User: The target is a DUF551 domain-containing protein: MIDEKKITEASDAYIGYPKEVDEGVETSMRRDAFRAGVEWFKQALWHDASEEPQVAKQILVQWLNEGEVDYEVDWVYPGVDWCIYVKNNNIIKWCYIDNLH
The starting design is a 94-residue minibinder: GRPPRRLGRITIESPDGREYVLTLYLYADDGGEIEEVELEIEDEETGEVLEVITDPEEIKEILEEIEERFPSPEVKEELESAKKFLEYAIEQLQ

Computed backbone of the complex, before any changes:
């Protein structure tokens, strides 16, 4: 899981130096743009359950466990119909674990 | 541990109107290795587990018999996916 500390470290590396109390408006806007890109990526990372993952790829699924979102590591096994698998396991979203480096 | 996955779930109705729910479960570890498959047969009305079958070849035979005796499009679709997986699981568990 990417936490706030790592996001700050990446932003500082992109800008070239850590946040300053009275840094200029342009630098502040660049930090805001970096974080907006991070938020866009977090939203784009998750595939809707209607999208079929590649076979033999390790995935992380979001599924509804008695009405609450829960997370589990999963695999797409040969022969399994994804739509049936999604229905039977209440899967709502997924992502490839390889994309989480 | 990791919760089991449902590979197929069907409801069948006997001629006297009693309904049974058949659920095929997959138990796998975090690396995706198959540890066990299990067919559970329940009374639909009470939820009572009537039978549990853990031999993949026996499960396959039961599903083939169910498909012959209850030939609906929904049963066929669900069991086709389950049977394809069972063929894979049998190879992995050998």
């Amino acid at each position: 899981m990417i936490d706030e500390k790592k996001i700050t470290e990446a932003s500082d590396a992109y800008i070239g130096y850590p946040k300053e109390v009275d840094e200029g408006v342009e630098t502040s806007m660049r930090r805001d743009a970096f974080r907006a890109g991070v938020e866009w990526f977090k939203q784009a990372l998750w595939h809707d359950a209607s999208e079929e993952p590649q076979v033999a790829k390790q995935i992380l699924v979001q599924w509804l466990n008695e009405g609450e979102v829960d997370y589990e590591v999963d695999w797409v096994y040969p022969g399994v119909d994804w739509c049936i698998y999604v229905k039977n396991n209440n899967i709502i979203k997924w992502c490839y674990i390889d994309n989480l480096h | 541990g990791r919760p089991p996955r449902r590979l197929g779930r069907i409801t069948i109705e006997s001629p006297d109107g009693r309904e049974y729910v058949l659920t095929l479960y997959l138990y796998a570890d975090d690396g995706g290795e198959i540890e066990e498959v299990e067919l559970e047969i329940e009374d639909e009305e009470t939820g009572e587990v009537l039978e549990v079958i853990t031999d993949p070849e026996e499960i396959k035979e039961i599903l083939e018999e169910i498909e012959e005796r209850f030939p609906s499009p929904e049963v066929k679709e669900e069991l086709e996916s389950a049977k394809k997986f069972l063929e894979y699981a049998i190879e992995q568990l050998q």
Where do they meet?

Advisor: The site spans a target strand carrying E72, V73 and D74, a loop from W75 to D81, and a helical stretch from I84 to N89. The binder faces it with its N-terminal loop, its first two strands, the loop after them and its second helix. All structures and changes in binding described here are computed, not measured.

User: Does mutating the binder from R to L at position 5 make binding worse?

Advisor: R5, on the first strand, forms a salt bridge with target D74 and lies against E72, Y85 and N89. Yes, predicted binding is far worse. No reliable bound arrangement emerges, plausibly because leucine lacks the charge and reach to pair with that aspartate.

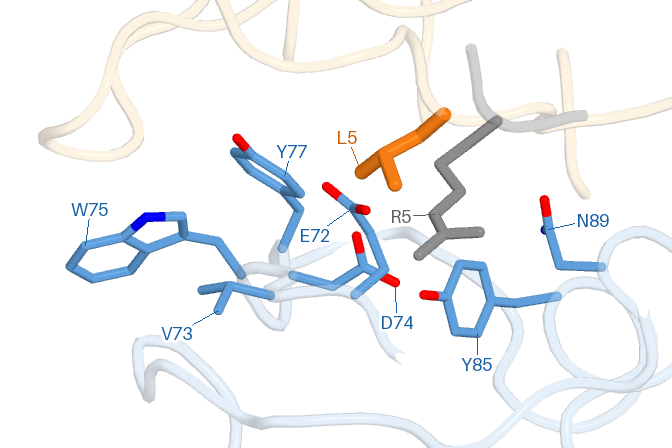
R to L at position 5, with the old side chain gray, the new one orange and target residues, including E72, D74 and Y85, blue. Throughout, dashed lines are the polar contacts of just the one model drawn; some don't hold up in repeat predictions, and the text doesn't count them.

User: Does A to R at position 28 loosen the binder's hold?

Advisor: A28, on the second strand, only grazes target Y77. No, the predicted hold becomes firmer, and the mutation is kept. R28 forms a salt bridge with target D74 and a hydrogen bond to Y77, while binder P3 and R5 now reach target W63. Binder R2 gives up its bridge to D74 and binder G32 its bond to Y77, but the new arginine apparently more than compensates.

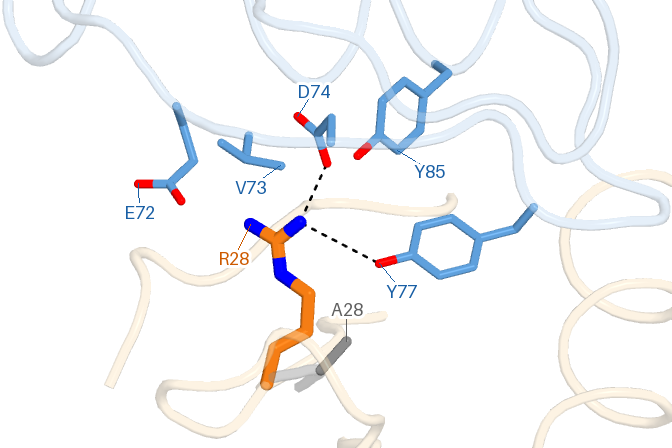
A to R at position 28, with target D74, Y77 and Y85.

User: Is G to E at position 31 a gain or a loss?

Advisor: G31 sits in a loop, with no lasting target contact. Seemingly neither: the prediction is a wash, so glycine stays. Glutamate finds no steady partner either, which probably explains the indifference.

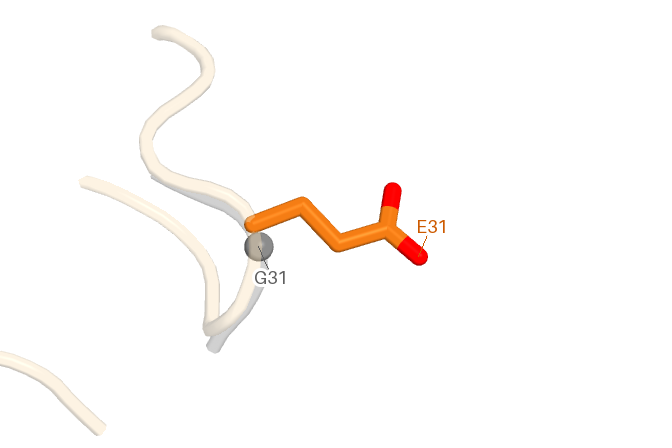
G to E at position 31, with no target residue near enough to draw.

User: Would R to L at position 2 make a stronger or a weaker candidate?

Advisor: In the best design so far, this loop arginine rests against target E72 and V73, pairing with the former's charge and hydrogen bonding to the latter's backbone. Stronger, the prediction suggests, and leucine is carried forward. L2 lies against target E72 and W75, and binder G32 regains its bond to target Y77. Nonpolar contact with the tryptophan may be worth more than an exposed salt bridge.

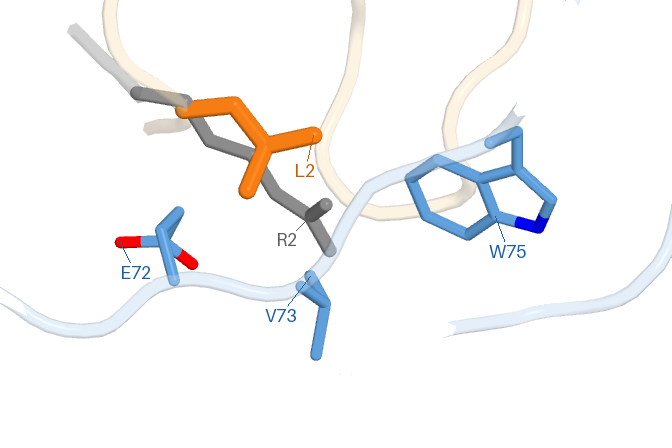
R to L at position 2, with target E72, V73 and W75.

User: Tell me if S to A at position 81 compromises binding.

Advisor: S81, on the binder's second helix, touches target D81 and hydrogen bonds to its backbone. Yes, predicted binding is compromised, so serine stays. Alanine only brushes target G79, D81 and I84, and the missing hydroxyl is the likely cost.

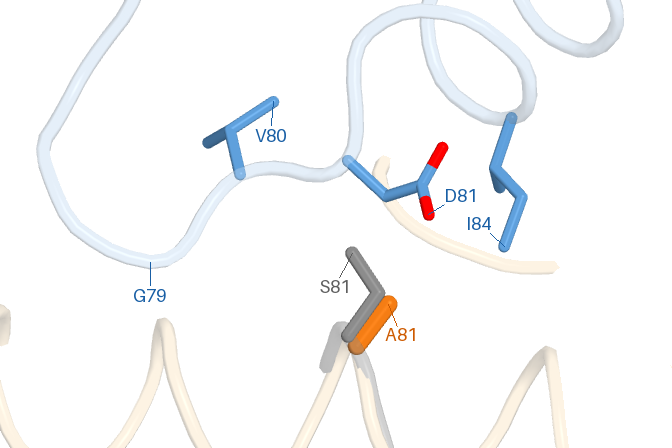
S to A at position 81, with target G79, V80, D81 and I84.

User: Is G to E at position 31 an upgrade now that the binder has L2?

Advisor: G31 now skims target W75. The prediction is more of a sidegrade, and the mutation is not kept. Glutamate makes the same marginal contact, suggesting that this position lies at the fringe of the site.

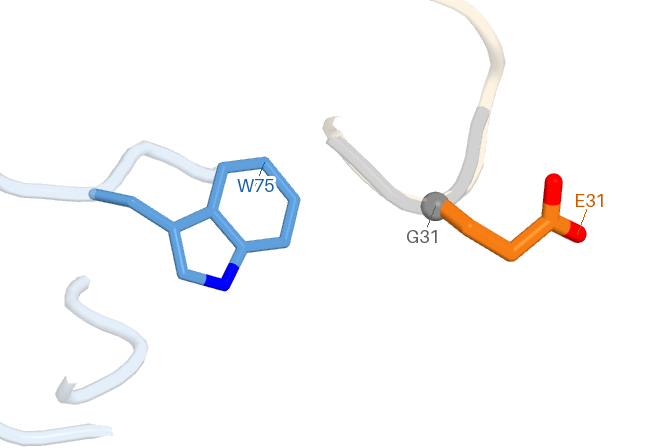
G to E at position 31, with target W75.

User: Is the design with R to N at position 5 worse at binding?

Advisor: R5 currently bridges to target D74 and nestles against W63, Y85 and N89. Yes, it is predicted to be far worse, with no dependable placement on the target. Asparagine is polar but short and neutral, so polarity alone seems unable to replace arginine.

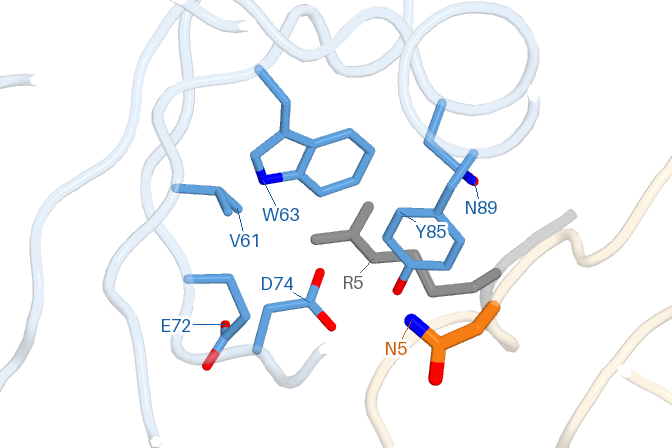
R to N at position 5, laid onto the earlier design's pose, with target W63, D74, Y85 and N89.

User: Does going back from R to A at position 28 reduce the hold?

Advisor: R28 pairs with target D74 and leans on Y77. Yes, the modelled hold drops sharply, so arginine stays. Alanine hardly reaches Y77, the salt bridge is gone, and binder P3 and R5 lose target W63. The loss exceeds the earlier gain, perhaps because binder position 2 no longer offers an arginine to pair with D74 instead.

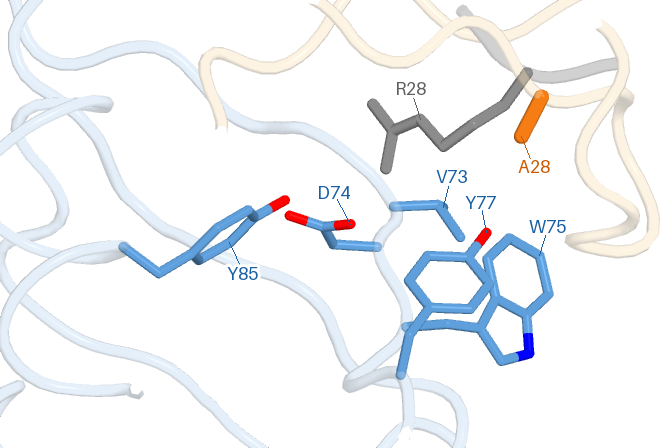
R to A at position 28, with target D74, W75 and Y77.

User: Does R to Q at position 9 count as a gain or a loss?

Advisor: R9, on the first strand, has only glancing contact with target N88. Neither, by the prediction, and arginine remains. Glutamine is just as peripheral, so the charge here appears to contribute little.

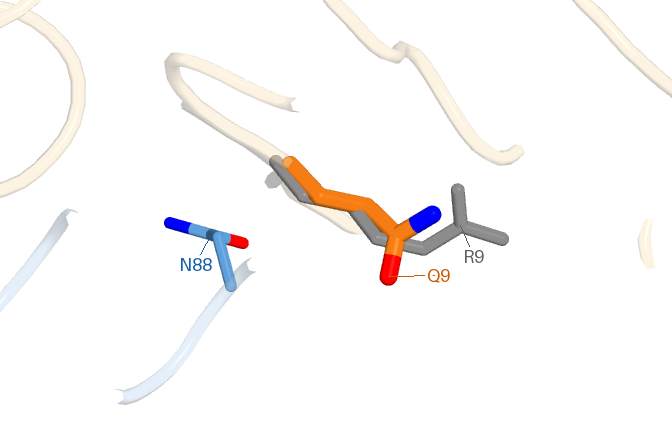
R to Q at position 9, with target N88.

User: Binder R5 still engages target D74, W63, Y85 and N89. Would R to L at position 5 make the best design so far stronger or weaker?

Advisor: Much weaker, in the prediction. Again the binder settles into no convincing position. Even with target aromatic rings nearby, a hydrophobic side chain seems a poor substitute for one that can both pack and pair charges.

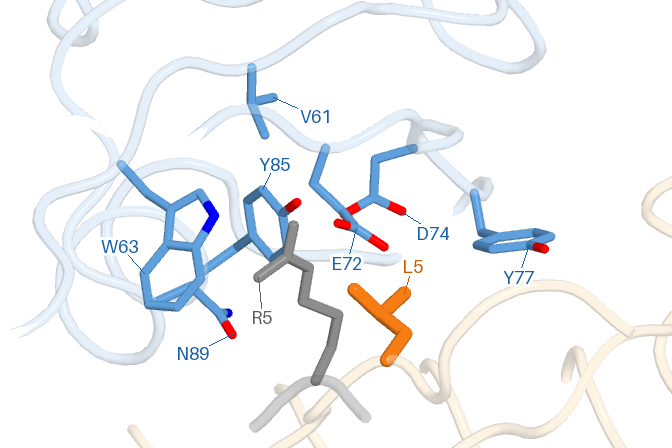
R to L at position 5, with target W63, D74, Y85 and N89.

User: Tell me whether L to F at position 7 compromises binding.

Advisor: L7, on the first strand, rests on target Y85. No, predicted binding is intact, though no better, so leucine stays. Phenylalanine leaves Y85 and just brushes target N88, while binder Y88 picks up target Y77. The leucine contact may be dispensable, or the changes may offset each other.

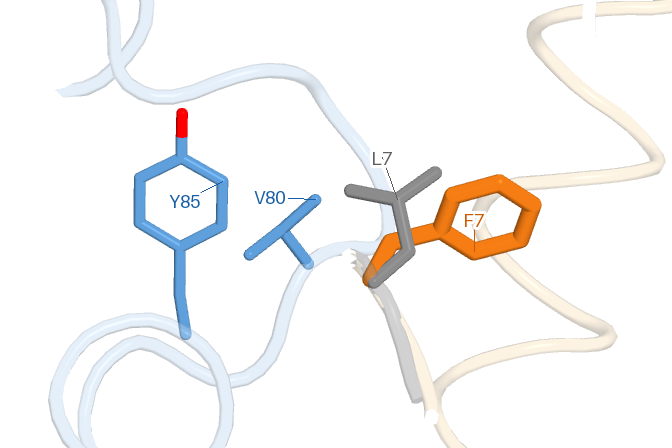
L to F at position 7, with target V80 and Y85.

User: Is G to Y at position 32 an upgrade?

Advisor: This loop glycine hydrogen bonds through its backbone to target Y77. No, it is a large predicted downgrade. Tyrosine keeps that bond and adds contact with target V73, D74 and W75, but binder L2 loses target E72 and W75, and binder P3 loses target W63. The ring probably crowds out the binder's own N-terminal loop.

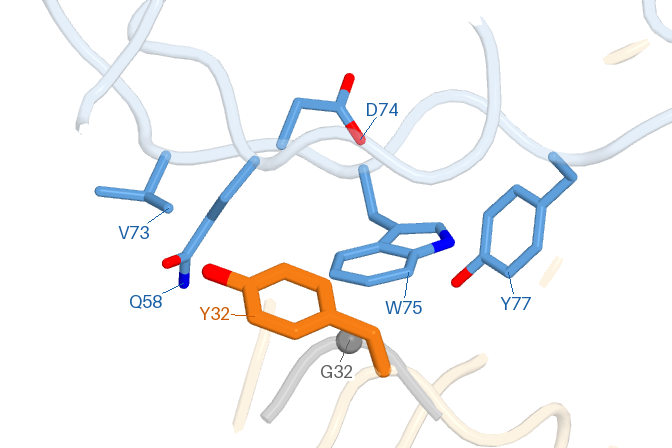
G to Y at position 32, with target V73, D74, W75 and Y77.

User: Is binding worse with D to E at position 30, F to L at position 85 and Y to E at position 88 together?

Advisor: Binder D30, in a loop, grazes target W75. On the binder's second helix, F85 covers target Y77 and V80, and Y88 sits against target P78. Yes, predicted binding is far worse, and no trustworthy complex emerges. Stripping aromatic rings from this largely nonpolar patch is a plausible cause, but no single mutation can be blamed.

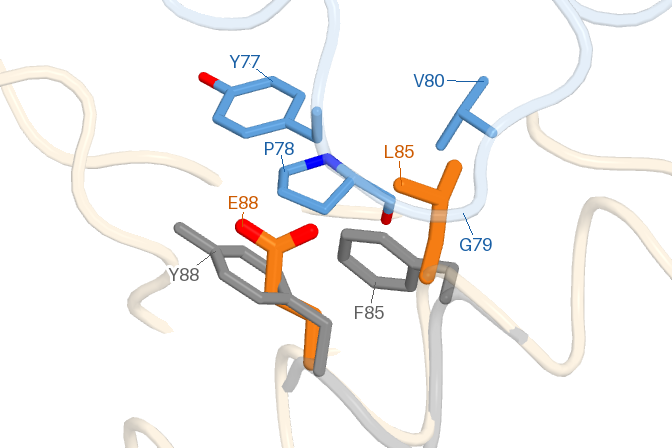
F to L at position 85 and Y to E at position 88, laid onto the earlier design's pose, with target Y77, P78, G79 and V80.

User: Do G to A at position 8, A to G at position 82 and K to N at position 84 together weaken the hold?

Advisor: Binder G8, on the first strand, skims target N88. On the second helix, A82 has no steady target partner and K84 touches target G79. No, the computed hold becomes firmer, and all three are carried forward. Binder A8, G82 and N84 meet the target just as their predecessors do, so the contacts neither explain the gain nor single out a mutation.

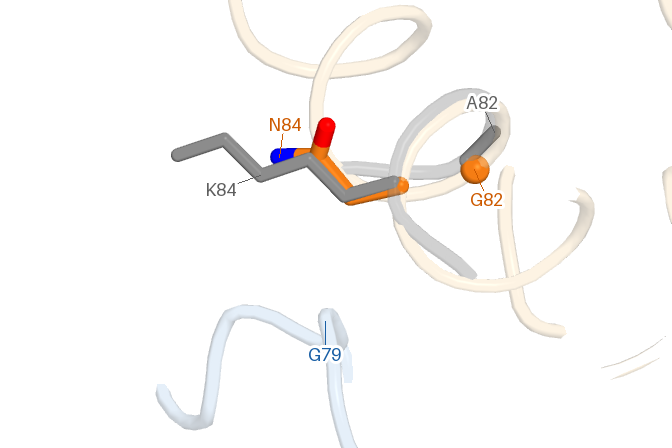
K to N at position 84 and A to G at position 82, with target G79.

User: Is combining L to H at position 2, R to I at position 5 and L to W at position 7 a gain or a loss?

Advisor: Binder L2 lies along target E72, V73 and W75, binder R5 keeps its packing and its bridge to target D74, and binder L7 meets target Y85. Seemingly a heavy loss: the prediction finds no reliable docking. Losing R5 could be enough, given its other replacements, though the accompanying mutations may contribute.

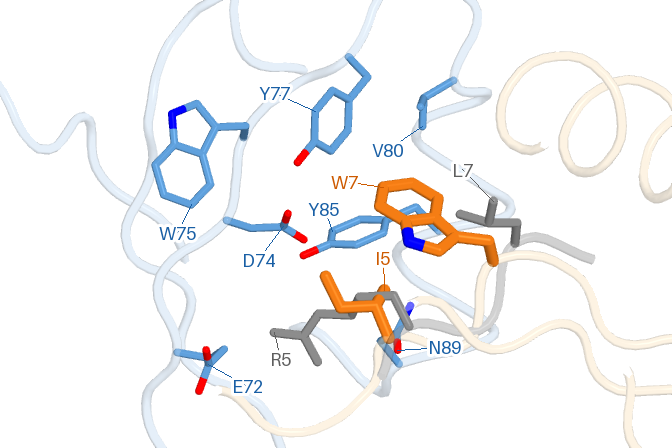
R to I at position 5 and L to W at position 7, with target D74, V80, Y85 and N89.

User: Would R to Q at position 9 make a stronger or a weaker candidate now, next to binder A8?

Advisor: R9 still only grazes target N88. Neither; predicted binding is equivalent, and arginine stays. Glutamine makes the same faint contact, again suggesting little role in binding.

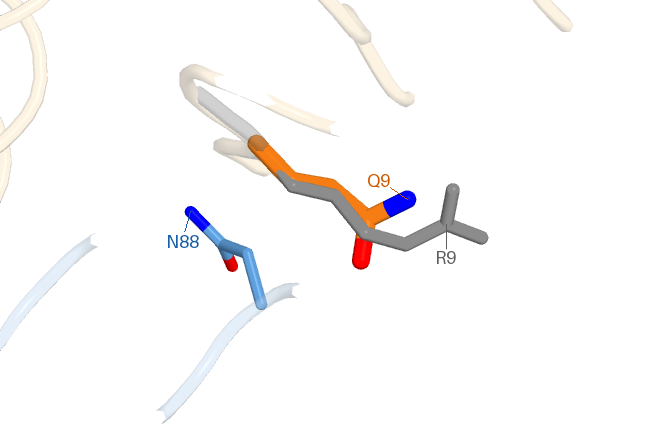
R to Q at position 9, with target N88.

User: Tell me if L to F at position 26, G to K at position 32 and N to L at position 84 jointly compromise binding.

Advisor: Binder L26, on the second strand, presses on target Y77, binder G32 bonds to that same tyrosine, and binder N84 touches target G79. Yes, predicted binding is severely compromised. The new residues preserve those contacts, but K32 now lies against target W75, while binder L2 loses target V73 and W75. This resembles the apparent crowding by tyrosine at position 32, although lysine's effect is not isolated.

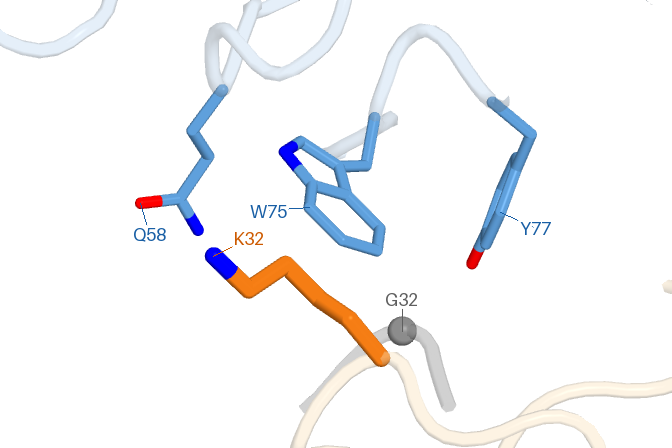
G to K at position 32, with target Q58, W75 and Y77.

User: Is E to A at position 77 an upgrade?

Advisor: Binder E77, on the second helix, by now scarcely reaches target I84. No, it is a predicted sidegrade, and glutamate stays. Alanine touches I84 just as lightly, so the acidic group seems to add little.

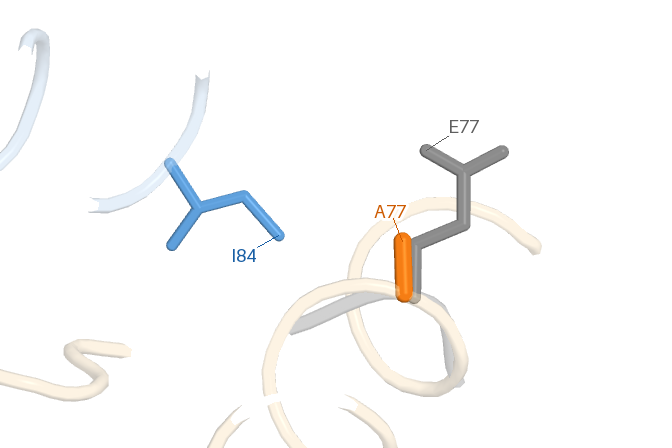
E to A at position 77, with target I84.

User: Which design is best overall?

Advisor: The best predicted design is: GLPPRRLARITIESPDGREYVLTLYLYRDDGGEIEEVELEIEDEETGEVLEVITDPEEIKEILEEIEERFPSPEVKEELESGKNFLEYAIEQLQ
It carries R to L at position 2, G to A at position 8, A to R at position 28, A to G at position 82 and K to N at position 84. Its predicted binding is far better than the starting design's, and its interface is modelled with confidence.

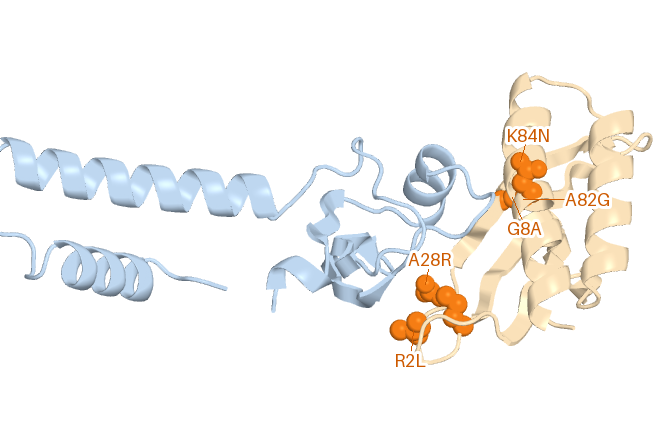
The whole final complex, with the target pale blue, the binder pale orange and side chains that differ from the start as orange spheres.

User: What does this target want from a binder?

Advisor: The predictions favor arginines at binder positions 5 and 28, both pairing with target D74 while lying against aromatic rings. They also favor leucine at position 2 beside target W75, serine at position 81 bonding to the backbone of target D81, and glycine at position 32, which bonds to target Y77 and seems to leave room for L2.

Aromatic residues at binder positions 85 and 88, over target Y77, P78 and V80, look worth keeping, as do binder A8, G82 and N84, though each set is supported only as a group. Binder R6 and E78 make polar contacts with the target helix, but their importance is untested. Binder positions 7, 9, 31 and 77 tolerate the substitutions tried, without benefit.

The predictions argue against replacing either central arginine, removing the hydroxyl at position 81, or adding bulk at position 32, where new contacts appear to displace more useful ones.